Side-chain replacements in a minibinder against an RHS repeat protein

The target is an RHS repeat protein from Bacteroidales, possibly a single domain of it.

Target sequence: MDRLVKVTDTEGNVTTSVYDMGDRRTEVNHPASGITTFTYDALGNVITKQTANLKKEGKTINYEYDYGRLAAINYPDHPENNVKYHYGGINSSYNRIGRLMLREDGSGAIEYYYGKMGEVLKTVRTLIVPNQAVATYITQWKYDSHNRLLEMIYPDEEKVTYGYNLGGR

Starting binder sequence: GETLKEARKTARIEVKELLKIIEYALDKNSDDADDEVELEELLQEAEREVEEKFKDEFPDLSDSEIFVLVNSIFIPHVVIFLKQRR

Computed backbone of the complex, before any changes:
Amino acid sequence: MDRLVKVTDTEGNVTTSVYDMGDRRTEVNHPASGITTFTYDALGNVITKQTANLKKEGKTINYEYDYGRLAAINYPDHPENNVKYHYGGINSSYNRIGRLMLREDGSGAIEYYYGKMGEVLKTVRTLIVPNQAVATYITQWKYDSHNRLLEMIYPDEEKVTYGYNLGGR
Amino acid sequence: GETLKEARKTARIEVKELLKIIEYALDKNSDDADDEVELEELLQEAEREVEEKFKDEFPDLSDSEIFVLVNSIFIPHVVIFLKQRR
């Protein structure tokens, strides 16, 4: 049976949600934005989202999956903002196999580099800045033997060093 | 006016406080069935909120400089924050 849930914020705004028998949220009604609806595939992954404005146009935001992992978001009114996720295949380097390798959107991309334990060692952020050349910003992280963060190295090479107590925090 | 370099130093302090908003939202929604899409939406909203806060705080920076600030400071912190939760 469908299940209705109400949540009231500190300003008195009431958001209602409707869930189907599989506990999947099929509708959200917020006073400022109206009714948003969702559809799902047989595996329970959300495949469409329709805001009140998109409903007027007969359009949906569409979600695509790769082996059960989110792979694309398609915005019908703003396709320049589409998001794509690329995962490392069997021949990937930098320990990317089965992990997020690259996320692309209208602002550029983020590329991920991993250590043997799946820790993020480096990201390469490519930005498309209006009226400028494409810019690249590299952030790096170093870890101790217990896989705890020791350093974060910002693109301008400023360092932030982390300390831990005997309990690991 | 304040330069981008000076703003980066200030922003590093503030990003940790802003990440608490994401942490709270994630903890309240940790059992939801569509976590990947909800996470993407939370992060997009957080990015917009941080961008607007930086515009208000650093009025001498151009929109392009604010965009760079968000992507060189806030986004790297989001990356490591998410990886440490799993």

Every structure and every verdict on binding here comes from computation, not from experiment.

The first variant of the binder carries Phe67→Leu + Val68→Ile, both in helix 3. By the model, it is more likely to bind than the starting design. Phe67 lay against the target's Leu127 and Val129, whereas leucine keeps only Leu127, and Ile68 merely grazes target Tyr137, which valine rested against. These thinner contacts do not explain the gain, although the binder's Glu41 now leans on target Tyr63. This variant becomes the parent, the design on which further replacements are made and judged.

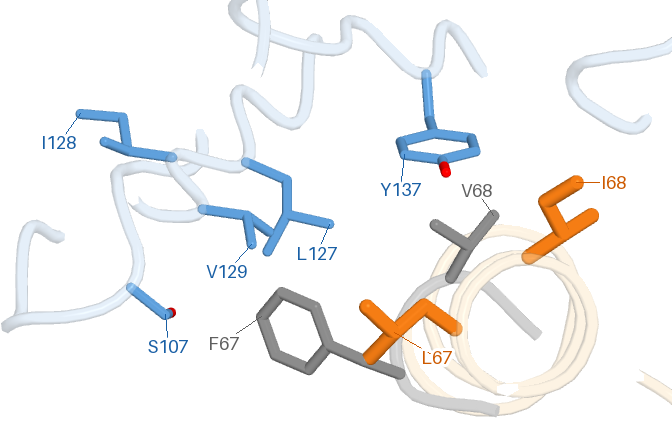
Phe67→Leu + Val68→Ile near target Leu127, Val129 and Tyr137, with old side chains in gray, new ones in orange and target residues in blue. Here and below, any dashes link polar atoms that lie close in one sampled model; some don't hold up in repeat predictions, and the text doesn't count them.

Asp34→Glu + Asn71→Asp makes the binder far less likely to bind, by the model. In helix 3, Asn71 hydrogen-bonded to target Arg125 and touched Leu127 and Tyr137. Aspartate forms a salt bridge with the arginine but loses the tyrosine, while loop residue 34 leaves target Val46. A new charge pair is thus no guarantee of improvement, and the parent stays.

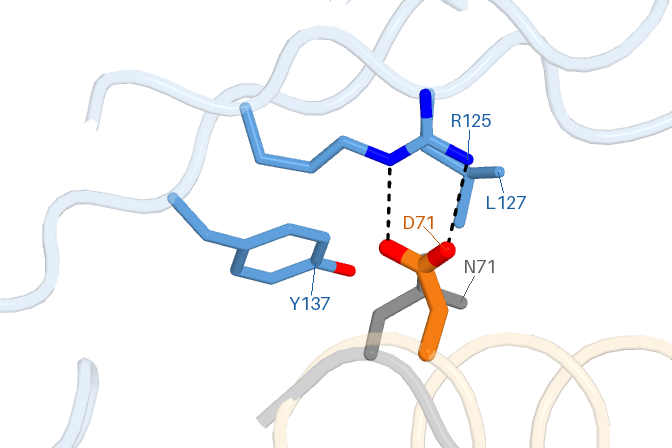
Asn71→Asp beside target Arg125, Leu127 and Tyr137.

With Arg12→His + Asp31→Glu + Asp34→Glu, predicted binding becomes less likely. Arg12 reached from helix 1 to pair with target Glu158 and lie against Tyr154 and Val160. Histidine, shorter and mostly uncharged, makes no lasting contact. Loop residue 31 is off the interface either way, and residue 34 again leaves target Val46, so the loss may have several sources.

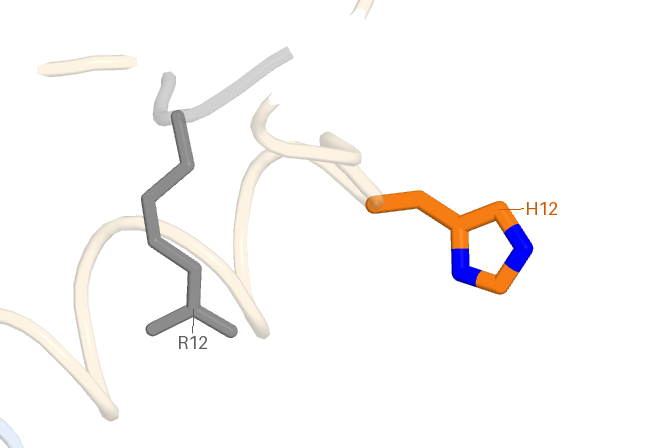
Arg12→His, with the old binder laid onto the new pose and no target residue close enough to draw.

The variant Glu41→Leu + Ile75→Val is much less likely to bind in the model. Glu41, in helix 2, made a salt bridge to target Lys49 and a hydrogen bond to Tyr63, and leucine can make neither. The binder's neighboring Glu36 also loses its hold on target Leu70. Since residue 75 only brushes target Ile110 in either form, the missing carboxylate is the likelier cause.

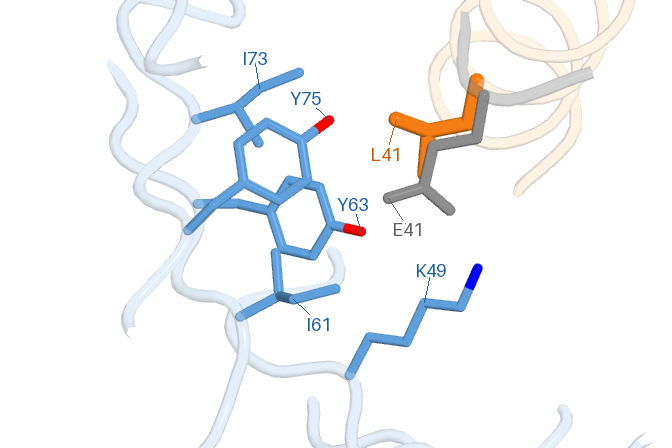
Glu41→Leu among target Lys49, Tyr63, Ile73 and Tyr75.

Asp31→Asn + Ile80→Val leaves the modelled likelihood of binding about the same. Residue 31 still has no steady partner, and in helix 3 valine rests against target Trp141 as isoleucine did. The smaller side chain seems adequate, but with no clear gain the parent is kept.

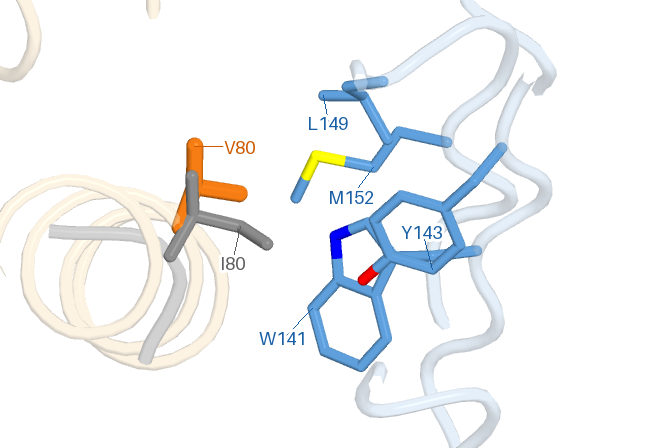
Ile80→Val next to target Trp141, Leu149 and Met152.

For Gln44→Trp + His77→Leu, the model finds binding far less likely. Gln44, in helix 2, gives up its hydrogen bond to target Tyr75, and the bulky indole settles against Arg103 instead. His77, in helix 3, touched target Met152 and hydrogen-bonded to Tyr154, while leucine scarcely reaches either. Both sites exchange a directional bond for hydrophobic surface, and their costs cannot be separated.

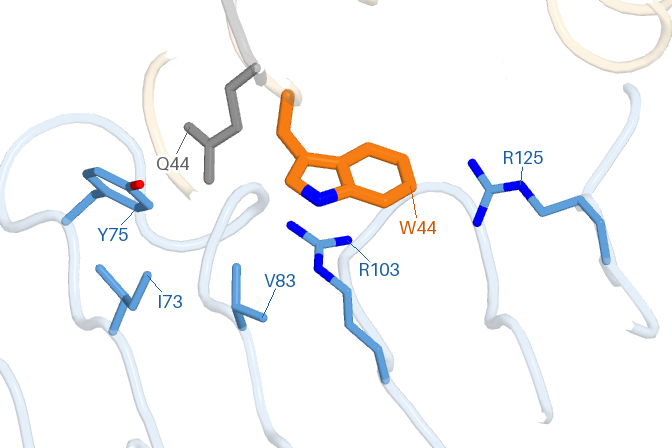
Gln44→Trp near target Tyr75 and Arg103.

Val37→Leu + Glu41→Tyr + Gln44→Ile, all in helix 2, yields a design far less likely to bind, according to the model. Leu37 keeps valine's nonpolar contacts with target Val46, Tyr63 and Leu70. Residues 41 and 44, however, lose their bonds to target Lys49, Tyr63 and Tyr75, suggesting that this face of the helix depends on its polar groups.

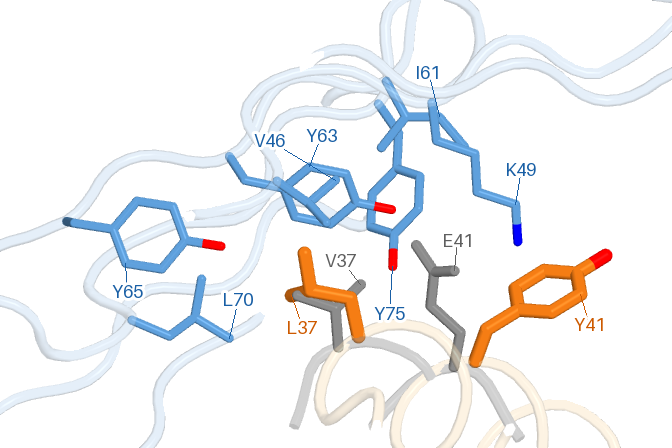
Val37→Leu + Glu41→Tyr with target Val46, Lys49, Tyr63 and Leu70.

Next comes Asp34→Ile + Ile68→Met + Pro76→Gly, which is predicted to be much less likely to bind. Met68 improves contact with target Tyr137, but Ile34 leaves Val46. In helix 3, the Pro76 ring sat against target Thr139, Trp141 and Met152. Glycine has no side chain to fill that space and may loosen the helix, which could explain why the binder's His77 also loses its bond to target Tyr154.

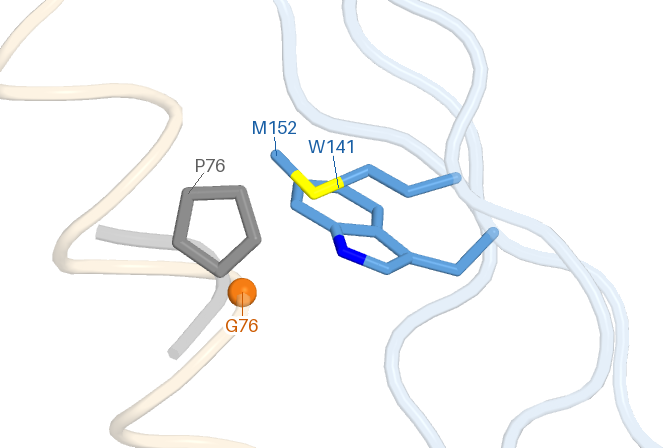
Pro76→Gly near target Trp141 and Met152, with the old binder laid onto the new pose.

The model rates Val78→Ala + Ile80→Thr + Lys83→Met, all in helix 3, as more likely to bind. Residue 78 has no steady target contact before or after. Threonine is close in shape to the tolerated valine, and its hydroxyl allows a hydrogen bond to target Trp141. Lys83 only skimmed target Glu119, whereas uncharged methionine lies against Val120 and Trp141. Both changes plausibly suit a tryptophan, with its large nonpolar face and single NH donor, though neither is tested alone. This variant becomes the parent.

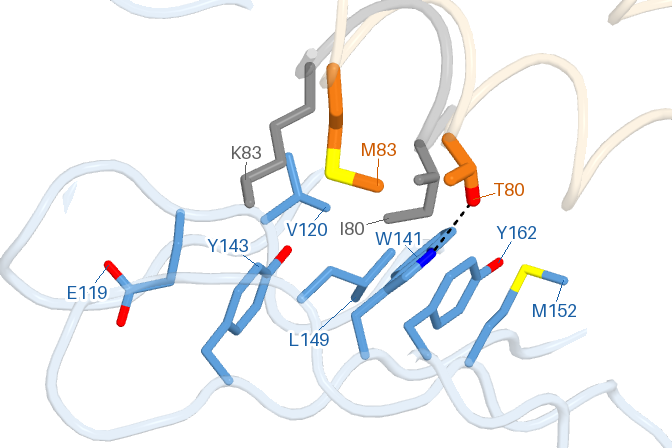
Lys83→Met + Ile80→Thr around target Glu119, Val120 and Trp141.

Against this parent, Thr10→Ala + Ala33→Ser + Asn71→Asp is less likely to bind, by the model. Residue 10 in helix 1 and loop residue 33 make no lasting target contact. Asp71 again pairs with target Arg125 and loses Tyr137, hinting that a neutral amide fits this partly hydrophobic site better. The salt bridges from the binder's Asp32 and Glu38 to target Arg25 also disappear.

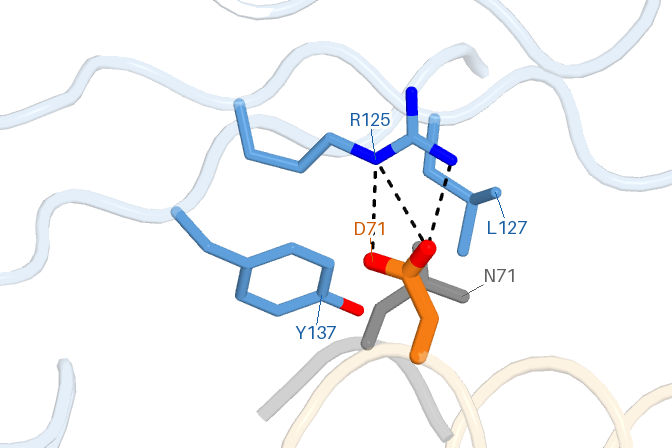
Asn71→Asp with target Arg125, Leu127 and Tyr137.

Binding is also predicted to be less likely with Asp34→Glu + Gln44→Arg. Arginine preserves the hydrogen bond to target Tyr75, and residue 34 now has no steady contact in either form, so the local contacts offer little explanation. Farther away, the binder's Arg12 leaves target Tyr154 and Glu158, and its Asp32 leaves target Arg25.

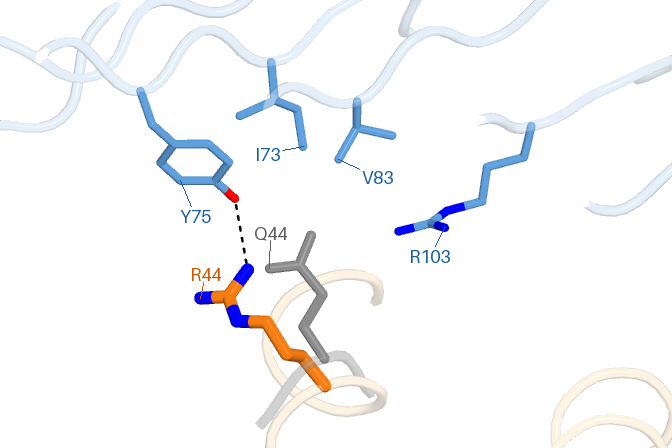
Gln44→Arg near target Tyr75 and Arg103.

Asp34→Glu + Ile75→Val + Val79→Thr lowers the modelled likelihood of binding. Contacts at residues 34 and 75 hardly change. In helix 3, Val79 lay against target Trp141, and threonine touches Tyr112 instead. A hydroxyl that finds no bonding partner may be a poor substitute for a methyl here, but the other replacements could contribute.

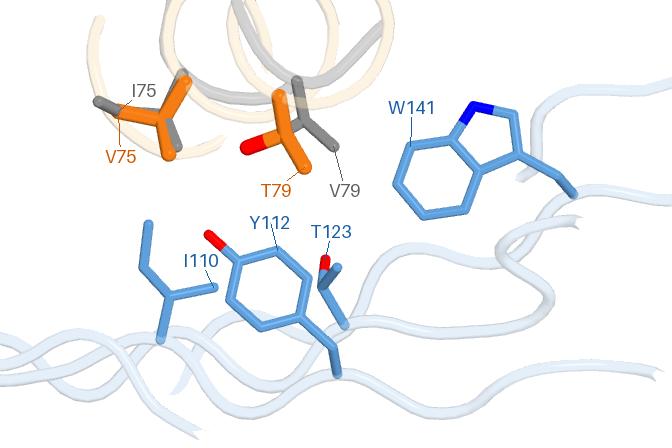
Val79→Thr + Ile75→Val near target Ile110, Tyr112 and Trp141.

The combination Glu41→Val + Ile68→Met is less likely to bind, by the model. Residue 68 only grazes target Tyr137 either way. Valine, like leucine and tyrosine earlier, forfeits the bonds to target Lys49 and Tyr63, which again points to the glutamate.

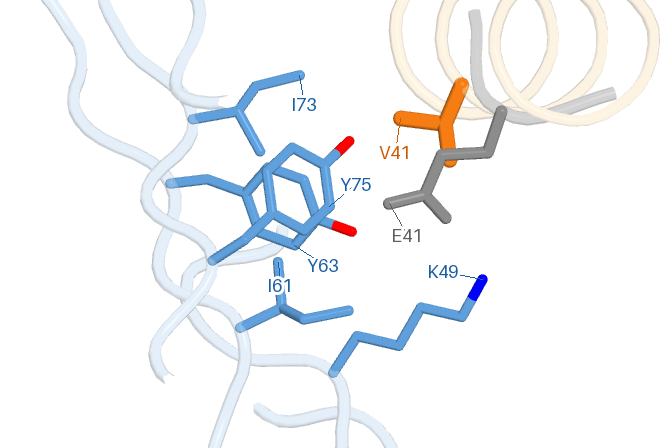
Glu41→Val facing target Lys49, Tyr63 and Ile73.

Two loop replacements, Asp31→Asn + Asp34→Glu, give a variant that the model considers less likely to bind. Neither position holds the target before or after, yet the binder's Arg12 and Asp32 again lose their salt bridges. Because Asn31 was tolerated earlier, suspicion falls on Glu34, perhaps acting through the shape of the loop.

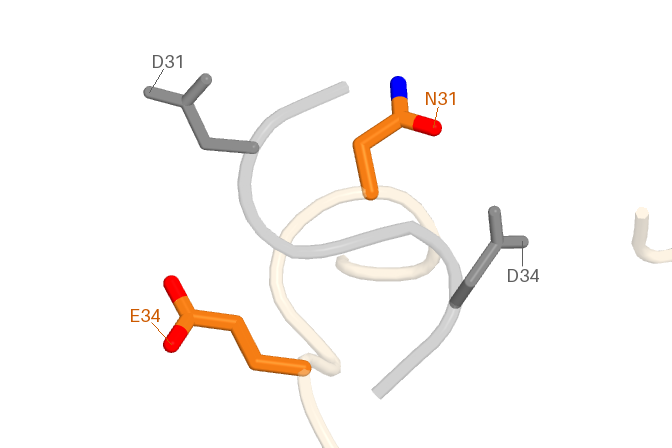
Asp31→Asn + Asp34→Glu, with the old binder laid onto the new pose and no target residue within drawing range.

With Glu38→Asp + Leu67→Ala + Met83→Trp, binding is less likely in the model. Trp83 spreads across target Glu119, Val120, Tyr143 and Asn147, but leaves Trp141. Meanwhile Asp38, in helix 2, loses the salt bridge to target Arg25, and Ala67 hardly reaches Leu127. Both are probably too short, and the broader contact at 83 does not rescue the design.

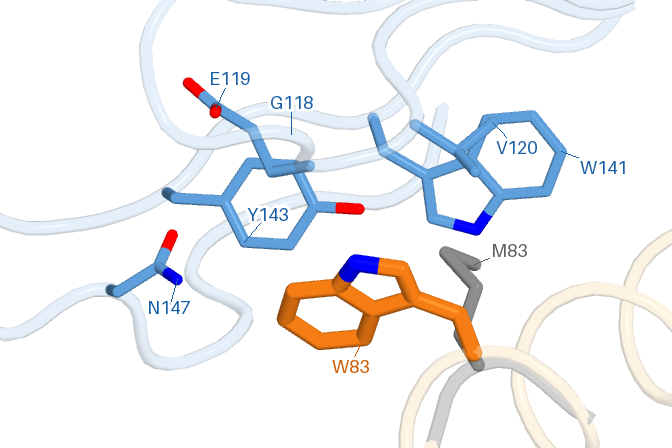
Met83→Trp among target Glu119, Val120, Trp141, Tyr143 and Asn147.

Arg12→Asn + Glu40→Leu + Leu67→Phe is far less likely to bind, by the model. Phe67 keeps contact with target Leu127, but Asn12 loses Tyr154 and Glu158. In helix 2, Glu40 lay against target Ile73, hydrogen-bonded to Tyr85 and paired with Arg103, and leucine retains none of these. The binder shifts on the target, consistent with the removal of two charged anchors.

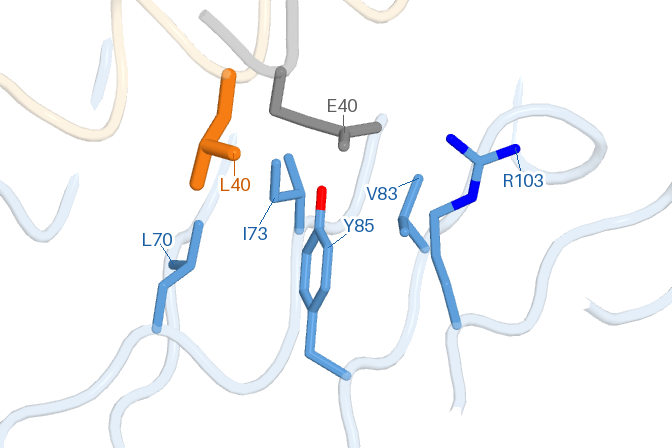
Glu40→Leu near target Leu70, Ile73, Tyr85 and Arg103.

The model judges Arg12→Glu + Glu36→Ile + Glu41→Asp much less likely to bind. Reversing the charge at 12 breaks the pair with target Glu158 and may introduce repulsion. Ile36, in helix 2, still touches target Leu70 but loses the hydrogen bond to its backbone. Asp41 keeps the salt bridge to target Lys49 yet misses Tyr63, so length may matter there as well as charge.

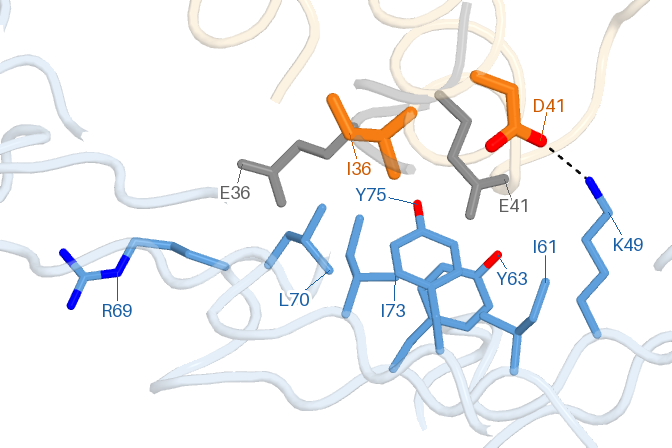
Glu41→Asp + Glu36→Ile beside target Lys49, Tyr63 and Leu70.

The best design overall carries Phe67→Leu + Val68→Ile + Val78→Ala + Ile80→Thr + Lys83→Met. By the model, it is far more likely to bind than the starting design, and its interface is predicted with confidence.

Final binder sequence: GETLKEARKTARIEVKELLKIIEYALDKNSDDADDEVELEELLQEAEREVEEKFKDEFPDLSDSEILILVNSIFIPHAVTFLMQRR

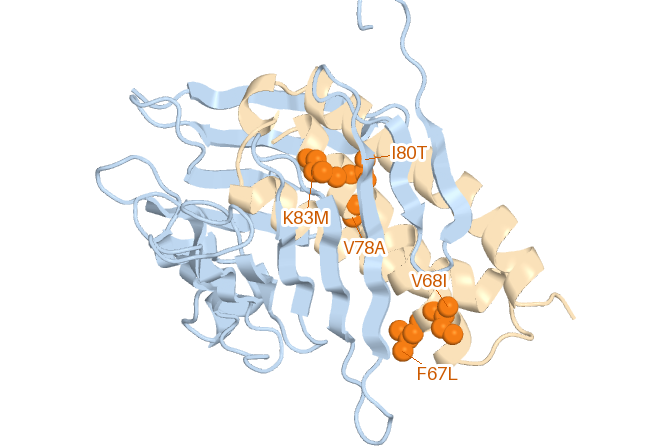
The whole final complex, with the target in pale blue, the binder in pale orange and side chains that differ from the start as orange spheres.

For this target, the predictions favor a largely polar helix 2, with the binder's Glu36, Glu38, Glu40, Glu41 and Gln44 bonding to the target's Leu70 backbone, Arg25, Tyr85 and Arg103, Lys49 and Tyr63, and Tyr75, respectively. Val37 supplies a nonpolar contact among them. Helix 1 is best served by a long, positive side chain at 12, opposite target Glu158. In helix 3 the model prefers a hydrophobic residue at 67 against target Leu127, neutral Asn71 at target Arg125, and Pro76 and His77 at target Met152 and Tyr154. Around target Trp141 it favors nonpolar side chains at 79 and 83, with a small hydrogen-bonding one at 80. Since replacements always came in groups, each preference is an inference. The predictions argue against making the polar anchors hydrophobic, shortening the glutamates, removing the proline ring or altering Asp34, even though that loop residue has no steady target contact in the final design.